How does an antibody hold a surface where charged side chains sit right beside a hydrophobic patch? Our target, a bacterial DUF4242 domain-containing protein, presents carboxylates and a lysine next to a cluster of leucines and prolines. A binder has to cover the nonpolar part while replacing the hydrogen bonds that the charges would otherwise make with water.

Here is the target: MQKYMVSHQLPSGLTREQICQVAEASQQGPEVLGYRSFINLSEGKAFCVLEADSREALAAWFDKLELPYDDIIPVEFEGERGVIEEVMALSTT

And here is the starting antibody Fv: VH: QVQLVQSGAEVKKPGASVKVSCKASGYNFDDHAMHWVRQAPGQGLEWMGYISERFGFIKYNEKFKGKATMTSDTSASTAYMELSSLRSDDTAVYYCARYGDDYYAFAYWGQGTTVTVSS VL: DIVMTQSPSTLSASVGDRVTITCKASQSVSDDLAWYQQKPGKAPKLLISDASTLQSGVPSRFSGSGSGTEFTLTISSLQPDDFATYFCQQYYLAPYTFGQGTKLEIK

Predicted structure:
Amino acid sequence: MQKYMVSHQLPSGLTREQICQVAEASQQGPEVLGYRSFINLSEGKAFCVLEADSREALAAWFDKLELPYDDIIPVEFEGERGVIEEVMALSTT
Amino acid sequence: QVQLVQSGAEVKKPGASVKVSCKASGYNFDDHAMHWVRQAPGQGLEWMGYISERFGFIKYNEKFKGKATMTSDTSASTAYMELSSLRSDDTAVYYCARYGDDYYAFAYWGQGTTVTVSS
Amino acid sequence: DIVMTQSPSTLSASVGDRVTITCKASQSVSDDLAWYQQKPGKAPKLLISDASTLQSGVPSRFSGSGSGTEFTLTISSLQPDDFATYFCQQYYLAPYTFGQGTKLEIK
């Protein structure tokens, strides 16, 4: 599995309860593992980090969820508190 | 039982617009997105996009972006699709459709709305 | 876009025949494939979901098989009610796409 960053444009007026329902649904598939989400409802933006076998598999998952996305970007490096680490693929080849 | 009932046939001139309705019954309207599919005369089916009524998410097939506008009225359990700047090649039957309860194929279809665009 | 190609475009057959319709995808669609039946002036009717799952109320003479890029709809013993147009559809990746259709006619 590889790590991806996904951007979403959110509709105006989406509530905390509704985004929780969407997030819960996103965790129901074995093909995709949710890692972390960064959400601003008032600005209508979300950035999600997920693990999947490919960009296409992740796009197919969001299509099944009926959850539109703008970008899906593979994550090569992660930084935490100024420390940058290379992200290693988790899937077997 | 789940039913999708669409508005009646429309005859329009080029440059006009049309708004097709799809009234849903037999389920909680908010629980399922509404998809739209078109079928030009003597041709196959084309997926146009969906609207998620509960959350307001909308996805268009890029082919129909700018042509189609999807909206809904949750209080009326009705989805709408408006086609703008009509041309003769917009002549088709337009269907609303919904996924099955536990799978992602279109189990439920409206009866179709024929839109005819002629000069 | 994933292109779905059906063969044949038209099929002539008699009542009682075994018929096979093939659908090919331009890339893998996993098992995310449906088969629909459509009669003139009617909306499509879902027959098969997930490549092989027969829908409730659909006669057991209908079956689906395949995965990935090649799929088959089979009618084991054709009945008069089965003369219609058949479409495959992928729902793996948007935009969802349909085959061009196979018209099944009485020989």

Every structure and binding outcome we discuss is a computed prediction, not a measurement. Residues are numbered sequentially along each chain, without an antibody numbering scheme. Each variant is built on the working design, the best so far, and compared with it.

We begin with light-chain Ala94Thr, which is predicted to bind far better. Alanine holds target Asp63 only through a backbone hydrogen bond. Threonine keeps that bond, adds one from its hydroxyl and packs against the aspartate, probably satisfying the carboxylate more fully. This edit enters the working design.

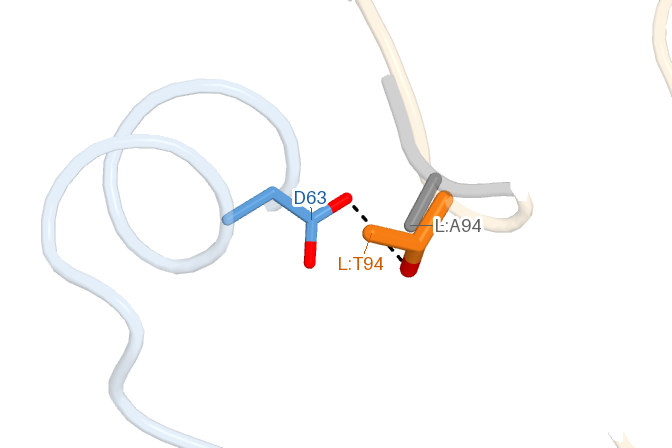
Light-chain Ala94Thr beside target Asp63, with the old side chain gray, the new one orange and target residues blue. Throughout, dashed lines are the polar contacts of just the one model drawn; the description keeps to bonds found in a majority of the models.

Heavy-chain Phe57Gln with light-chain Gln27Tyr ranks far lower. The phenylalanine lies against target Leu10, Pro11, Leu67 and Pro68, while glutamine reaches only Pro68. The light-chain edit gives up a hydrogen bond to target Glu56, and the antibody shifts. Either loss could be responsible.

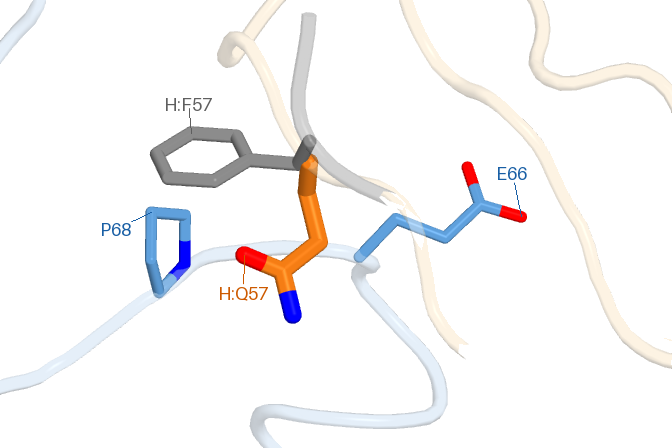
Heavy-chain Phe57Gln near target Glu66 and Pro68, with the old binder laid onto the new pose.

Heavy-chain Ile58Trp with light-chain Tyr91Gln is a much poorer predicted binder. Both positions only graze the target, before and after, so their own contacts don't explain this. Elsewhere, heavy-chain Tyr50 and Tyr99 lose hydrogen bonds to the target backbone, suggesting an indirect effect.

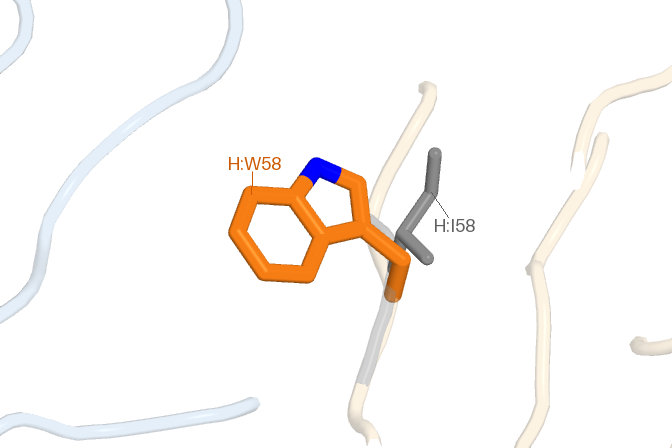
Heavy-chain Ile58Trp, with no target residue close enough to draw.

Heavy-chain Gly56Met/Phe57Glu is predicted to bind far worse. Methionine gains packing against target Pro11, but glutamate keeps only target Pro68 from the ring's contacts, and the binding geometry changes. A charge probably suits this nonpolar patch poorly, though replacing glycine may also strain the loop.

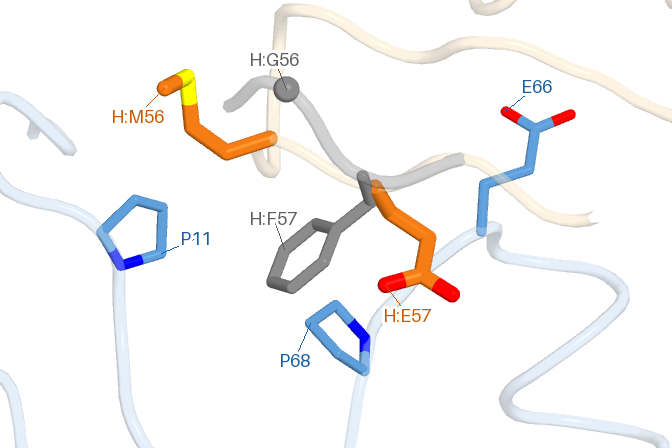
Heavy-chain Gly56Met/Phe57Glu near target Pro11, Glu66 and Pro68, with the old binder superposed on the new pose.

Heavy-chain Tyr50Met is predicted to be strongly deleterious. The tyrosine hydrogen-bonds to the backbone of target Glu66 and Leu67 and rests against Glu66 and Pro68. Methionine lies against target Asp63 instead. The disturbance seems to spread, since heavy-chain Arg54 loses its backbone hydrogen bond to target Gln18.

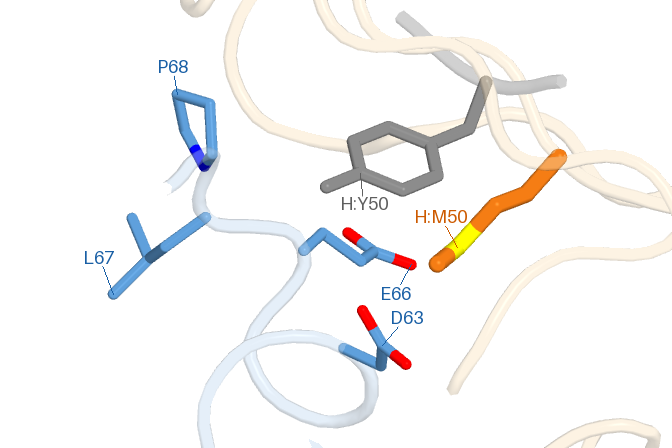
Heavy-chain Tyr50Met with target Asp63, Glu66, Leu67 and Pro68.

Pair heavy-chain Phe57Gln with light-chain Asp32Gln, and the variant ranks far lower. Again most of the ring's hydrophobic contact disappears and the antibody moves. On the light chain, a salt bridge to target Lys64 becomes a hydrogen bond, so lost packing and lost charge pairing may both contribute.

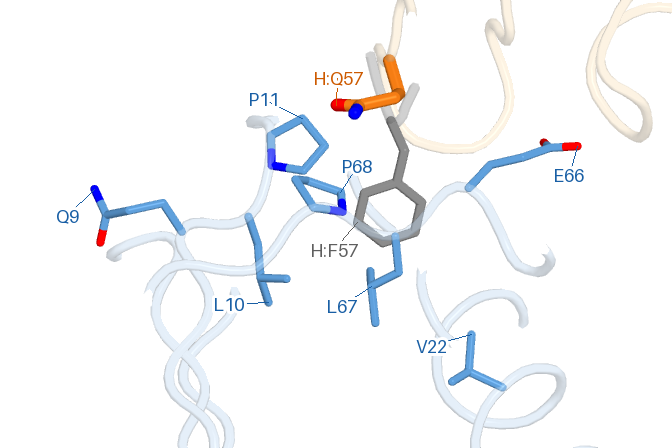
Heavy-chain Phe57Gln among target residues including Leu10, Pro11, Leu67 and Pro68.

Heavy-chain Tyr50Val is predicted to bind worse. Valine still touches target Glu66, but its side chain cannot hydrogen-bond. The antibody settles differently and, as with methionine here, neighboring heavy-chain residues lose contacts with target Gln18 and Leu10.

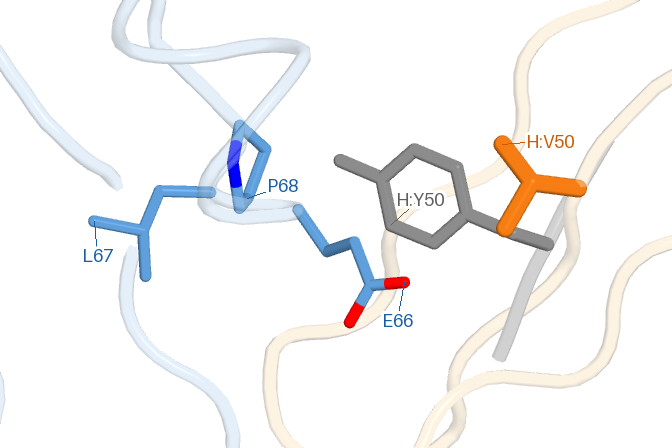
Heavy-chain Tyr50Val beside target Glu66, Leu67 and Pro68.

Heavy-chain Ala33Lys/His35Arg gives a far poorer predicted binder. Alanine packs against target Glu66 and histidine hydrogen-bonds to it, whereas both replacements form salt bridges with it. Those contacts alone don't explain the result. Perhaps crowding two long cations around one carboxylate costs more than the pairing returns.

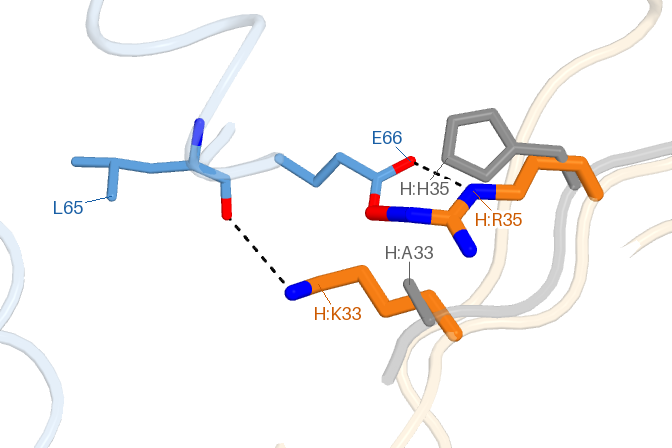
Heavy-chain Ala33Lys/His35Arg with target Leu65 and Glu66.

Heavy-chain Ala33Asn/Phe55Met ranks lower. Asparagine adds a hydrogen bond to target Glu66. However, where phenylalanine covers target Leu14, Gln18, Gln21 and Val22, methionine reaches only Leu14 and Gln18. The lost coverage may outweigh the new bond.

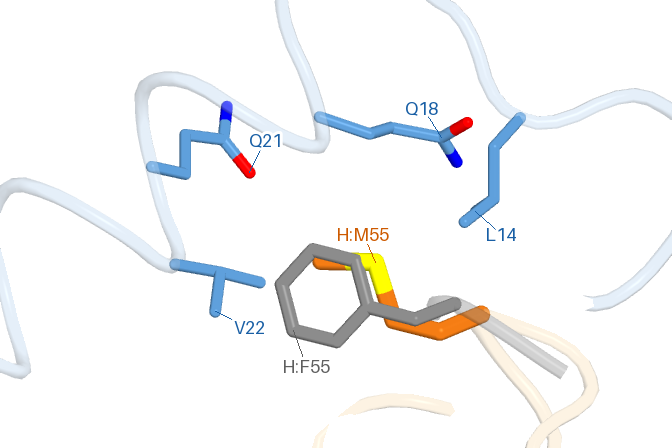
Heavy-chain Phe55Met with target Leu14, Gln18, Gln21 and Val22.

Heavy-chain Tyr50Asn is predicted to be roughly neutral. Asparagine packs against target Glu66 without the tyrosine's bonds to the target backbone, so those bonds appear dispensable. Unlike methionine and valine, it leaves the neighboring contacts intact, which may be what matters. The working design keeps tyrosine.

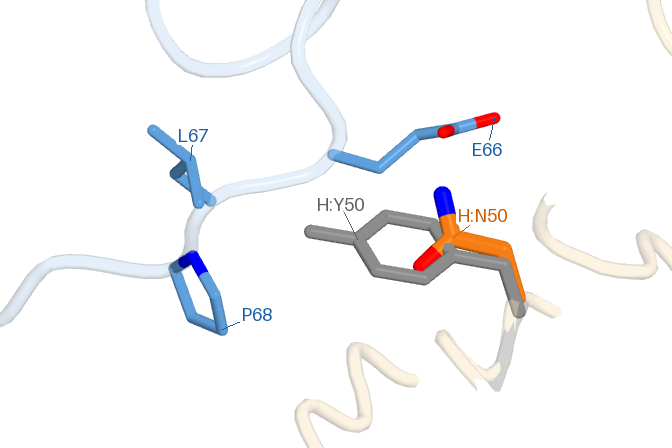
Heavy-chain Tyr50Asn beside target Glu66, Leu67 and Pro68.

With light-chain Tyr91Arg, the antibody is predicted to bind worse. Neither side chain does more than brush target Lys64, so direct contacts tell us little. Several heavy-chain contacts disappear, and the tyrosine may help support the surrounding loops.

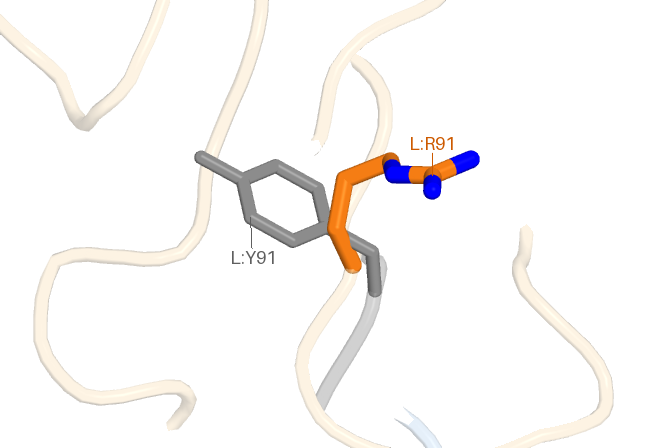
Light-chain Tyr91Arg, with no target residue near enough to show.

Heavy-chain Ala33Gly/Glu53Pro is a better predicted binder. Glycine trades alanine's packing against target Glu66 for a backbone hydrogen bond to it. Heavy-chain position 53 makes no lasting target contact either way. Removing the methyl may let the carboxylate approach, and proline may steady its loop, but we cannot separate the two. Both edits join the working design.

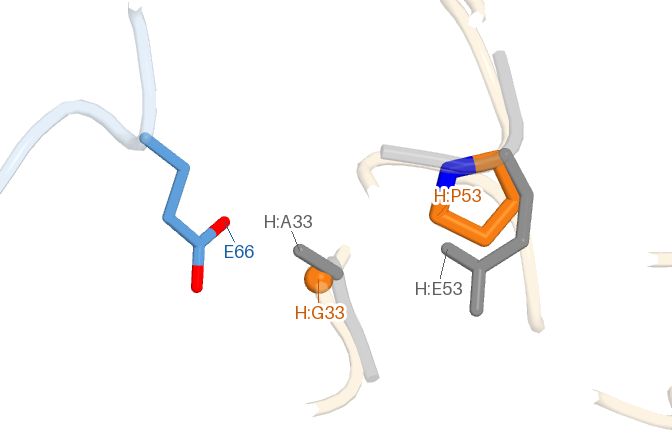
Heavy-chain Ala33Gly/Glu53Pro with target Glu66.

Against this working design, heavy-chain Phe57Trp/Tyr99Arg ranks lower. Tryptophan covers the same target residues that phenylalanine now does: Pro11, Val22, Leu67 and Pro68. Arginine retains the tyrosine's contacts, adding a salt bridge to target Glu66 and a hydrogen bond to the Lys64 backbone. Some packing is lost nearby, but the contacts offer no clear explanation.

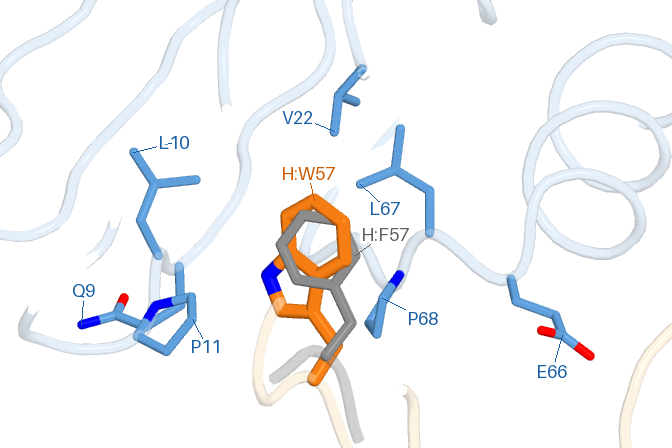
Heavy-chain Phe57Trp among target residues including Pro11, Val22, Leu67 and Pro68.

Heavy-chain Ser52Asn/Phe55Tyr ranks about the same. Asparagine, like serine, scarcely meets the target. Tyrosine preserves the ring's packing and adds a hydrogen bond to target Gln21, while light-chain Tyr96 loses one to the target backbone. The extra hydroxyl seems tolerated, but neither edit is carried forward.

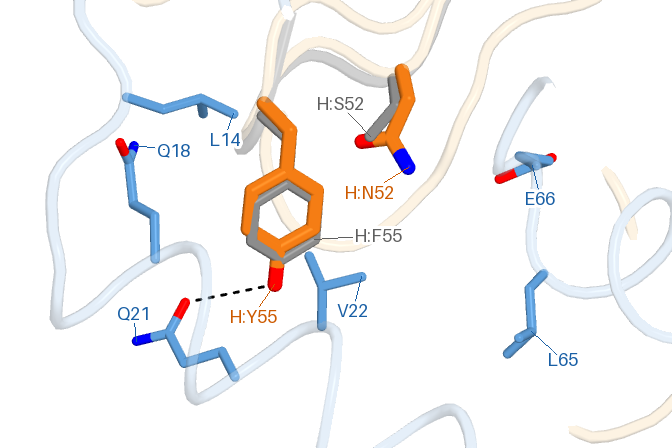
Heavy-chain Ser52Asn/Phe55Tyr with target Leu14, Gln18, Gln21, Val22, Leu65 and Glu66.

Combining heavy-chain Phe57Met with light-chain Leu93His is predicted to be strongly deleterious. Methionine keeps much of the ring's footprint but misses target Val22. Leucine lies along target Glu56, Ala59 and Ala60, and histidine retains only Ala60. Thinner packing in both regions is a plausible cause.

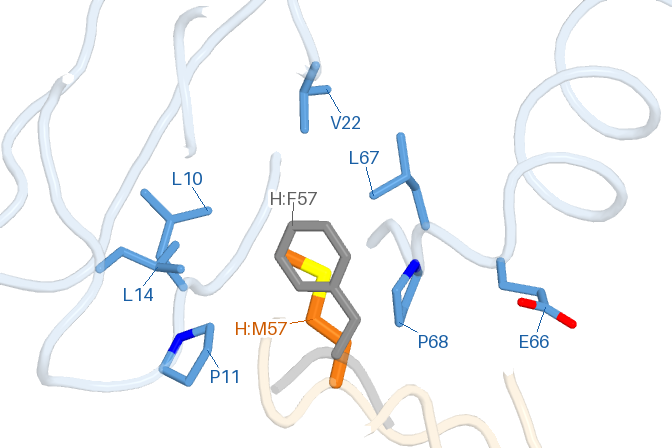
Heavy-chain Phe57Met among target residues including Pro11, Val22, Leu67 and Pro68.

Heavy-chain Gly56Val/Tyr99His is predicted to bind far worse. Valine, like glycine, only skims target Pro11. Histidine hydrogen-bonds to target Glu66, but gives up the tyrosine's bond to the target Asp63 backbone and its packing against Lys64 and Glu66. The smaller ring may lack the reach, or the loop may need its glycine.

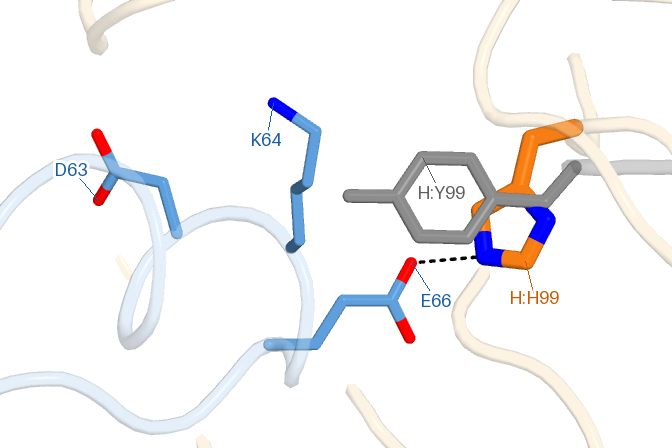
Heavy-chain Tyr99His with target Asp63, Lys64 and Glu66.

Heavy-chain Phe55Ser/Tyr99Gly ranks far lower. Serine hardly reaches the surface around target Leu14 and Gln18, and glycine keeps none of the tyrosine's hold on target Asp63, Lys64 and Glu66. Removing both rings probably leaves the interface poorly filled.

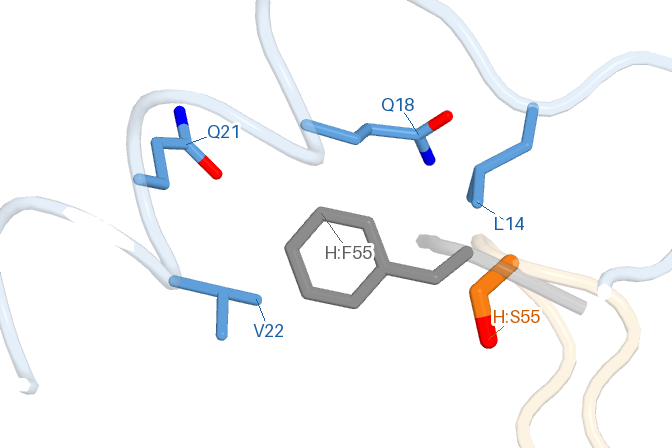
Heavy-chain Phe55Ser with target Leu14, Gln18, Gln21 and Val22.

Heavy-chain Phe55Met on its own is a poorer predicted binder. Methionine still meets target Leu14, Gln18 and Val22, but loses Gln21. With this edit isolated, we can infer that being hydrophobic is not enough here, and that a broad, rigid ring fits the helix better than a flexible chain.

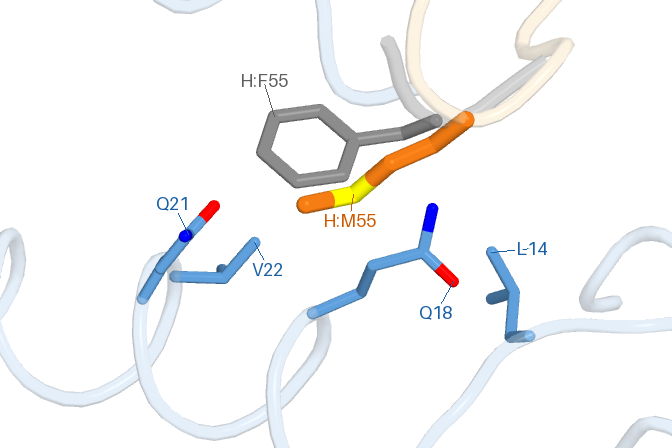
Heavy-chain Phe55Met beside target Leu14, Gln18, Gln21 and Val22.

The best design overall therefore carries light-chain Ala94Thr and heavy-chain Ala33Gly/Glu53Pro. It is predicted to bind far better than the start, and its interface is modelled with confidence.

Here is its sequence: VH: QVQLVQSGAEVKKPGASVKVSCKASGYNFDDHGMHWVRQAPGQGLEWMGYISPRFGFIKYNEKFKGKATMTSDTSASTAYMELSSLRSDDTAVYYCARYGDDYYAFAYWGQGTTVTVSS VL: DIVMTQSPSTLSASVGDRVTITCKASQSVSDDLAWYQQKPGKAPKLLISDASTLQSGVPSRFSGSGSGTEFTLTISSLQPDDFATYFCQQYYLTPYTFGQGTKLEIK

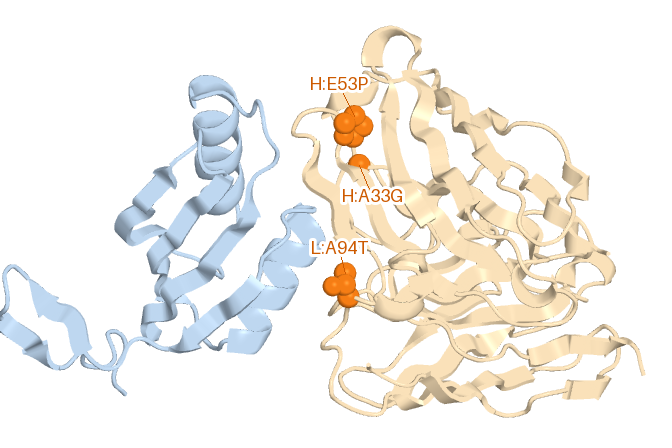
The whole final complex, with the target pale blue, the binder pale orange and the side chains that differ from the start as orange spheres.

So what does this target want from a binder? Over its hydrophobic patch, the predictions favor aromatic rings: phenylalanine at heavy-chain 57, and phenylalanine or perhaps tyrosine at heavy-chain 55. Along the helix bearing target Glu56 and Ala60, the favored design packs light-chain Tyr92 and Leu93.

Around the charges, the predictions favor well-placed hydrogen bonds. Target Asp63 takes a small hydroxyl side chain, threonine, at light-chain 94, alongside a salt bridge from heavy-chain Lys59. Target Glu66 is met by heavy-chain His35 and the backbone of Gly33, an edit tested only together with Pro53. Target Lys64 pairs with light-chain Asp32, and heavy-chain Tyr99 spans this charged stretch. At heavy-chain 50, either tyrosine or asparagine serves.

The predictions argue against methionine or valine at heavy-chain 50, methionine at heavy-chain 55, and arginine in place of light-chain Tyr91, however little that residue touches the target. Less directly, because the edits come in pairs, they also argue against polar side chains at heavy-chain 57, smaller ones at heavy-chain 99, and bulky positive charges around target Glu66.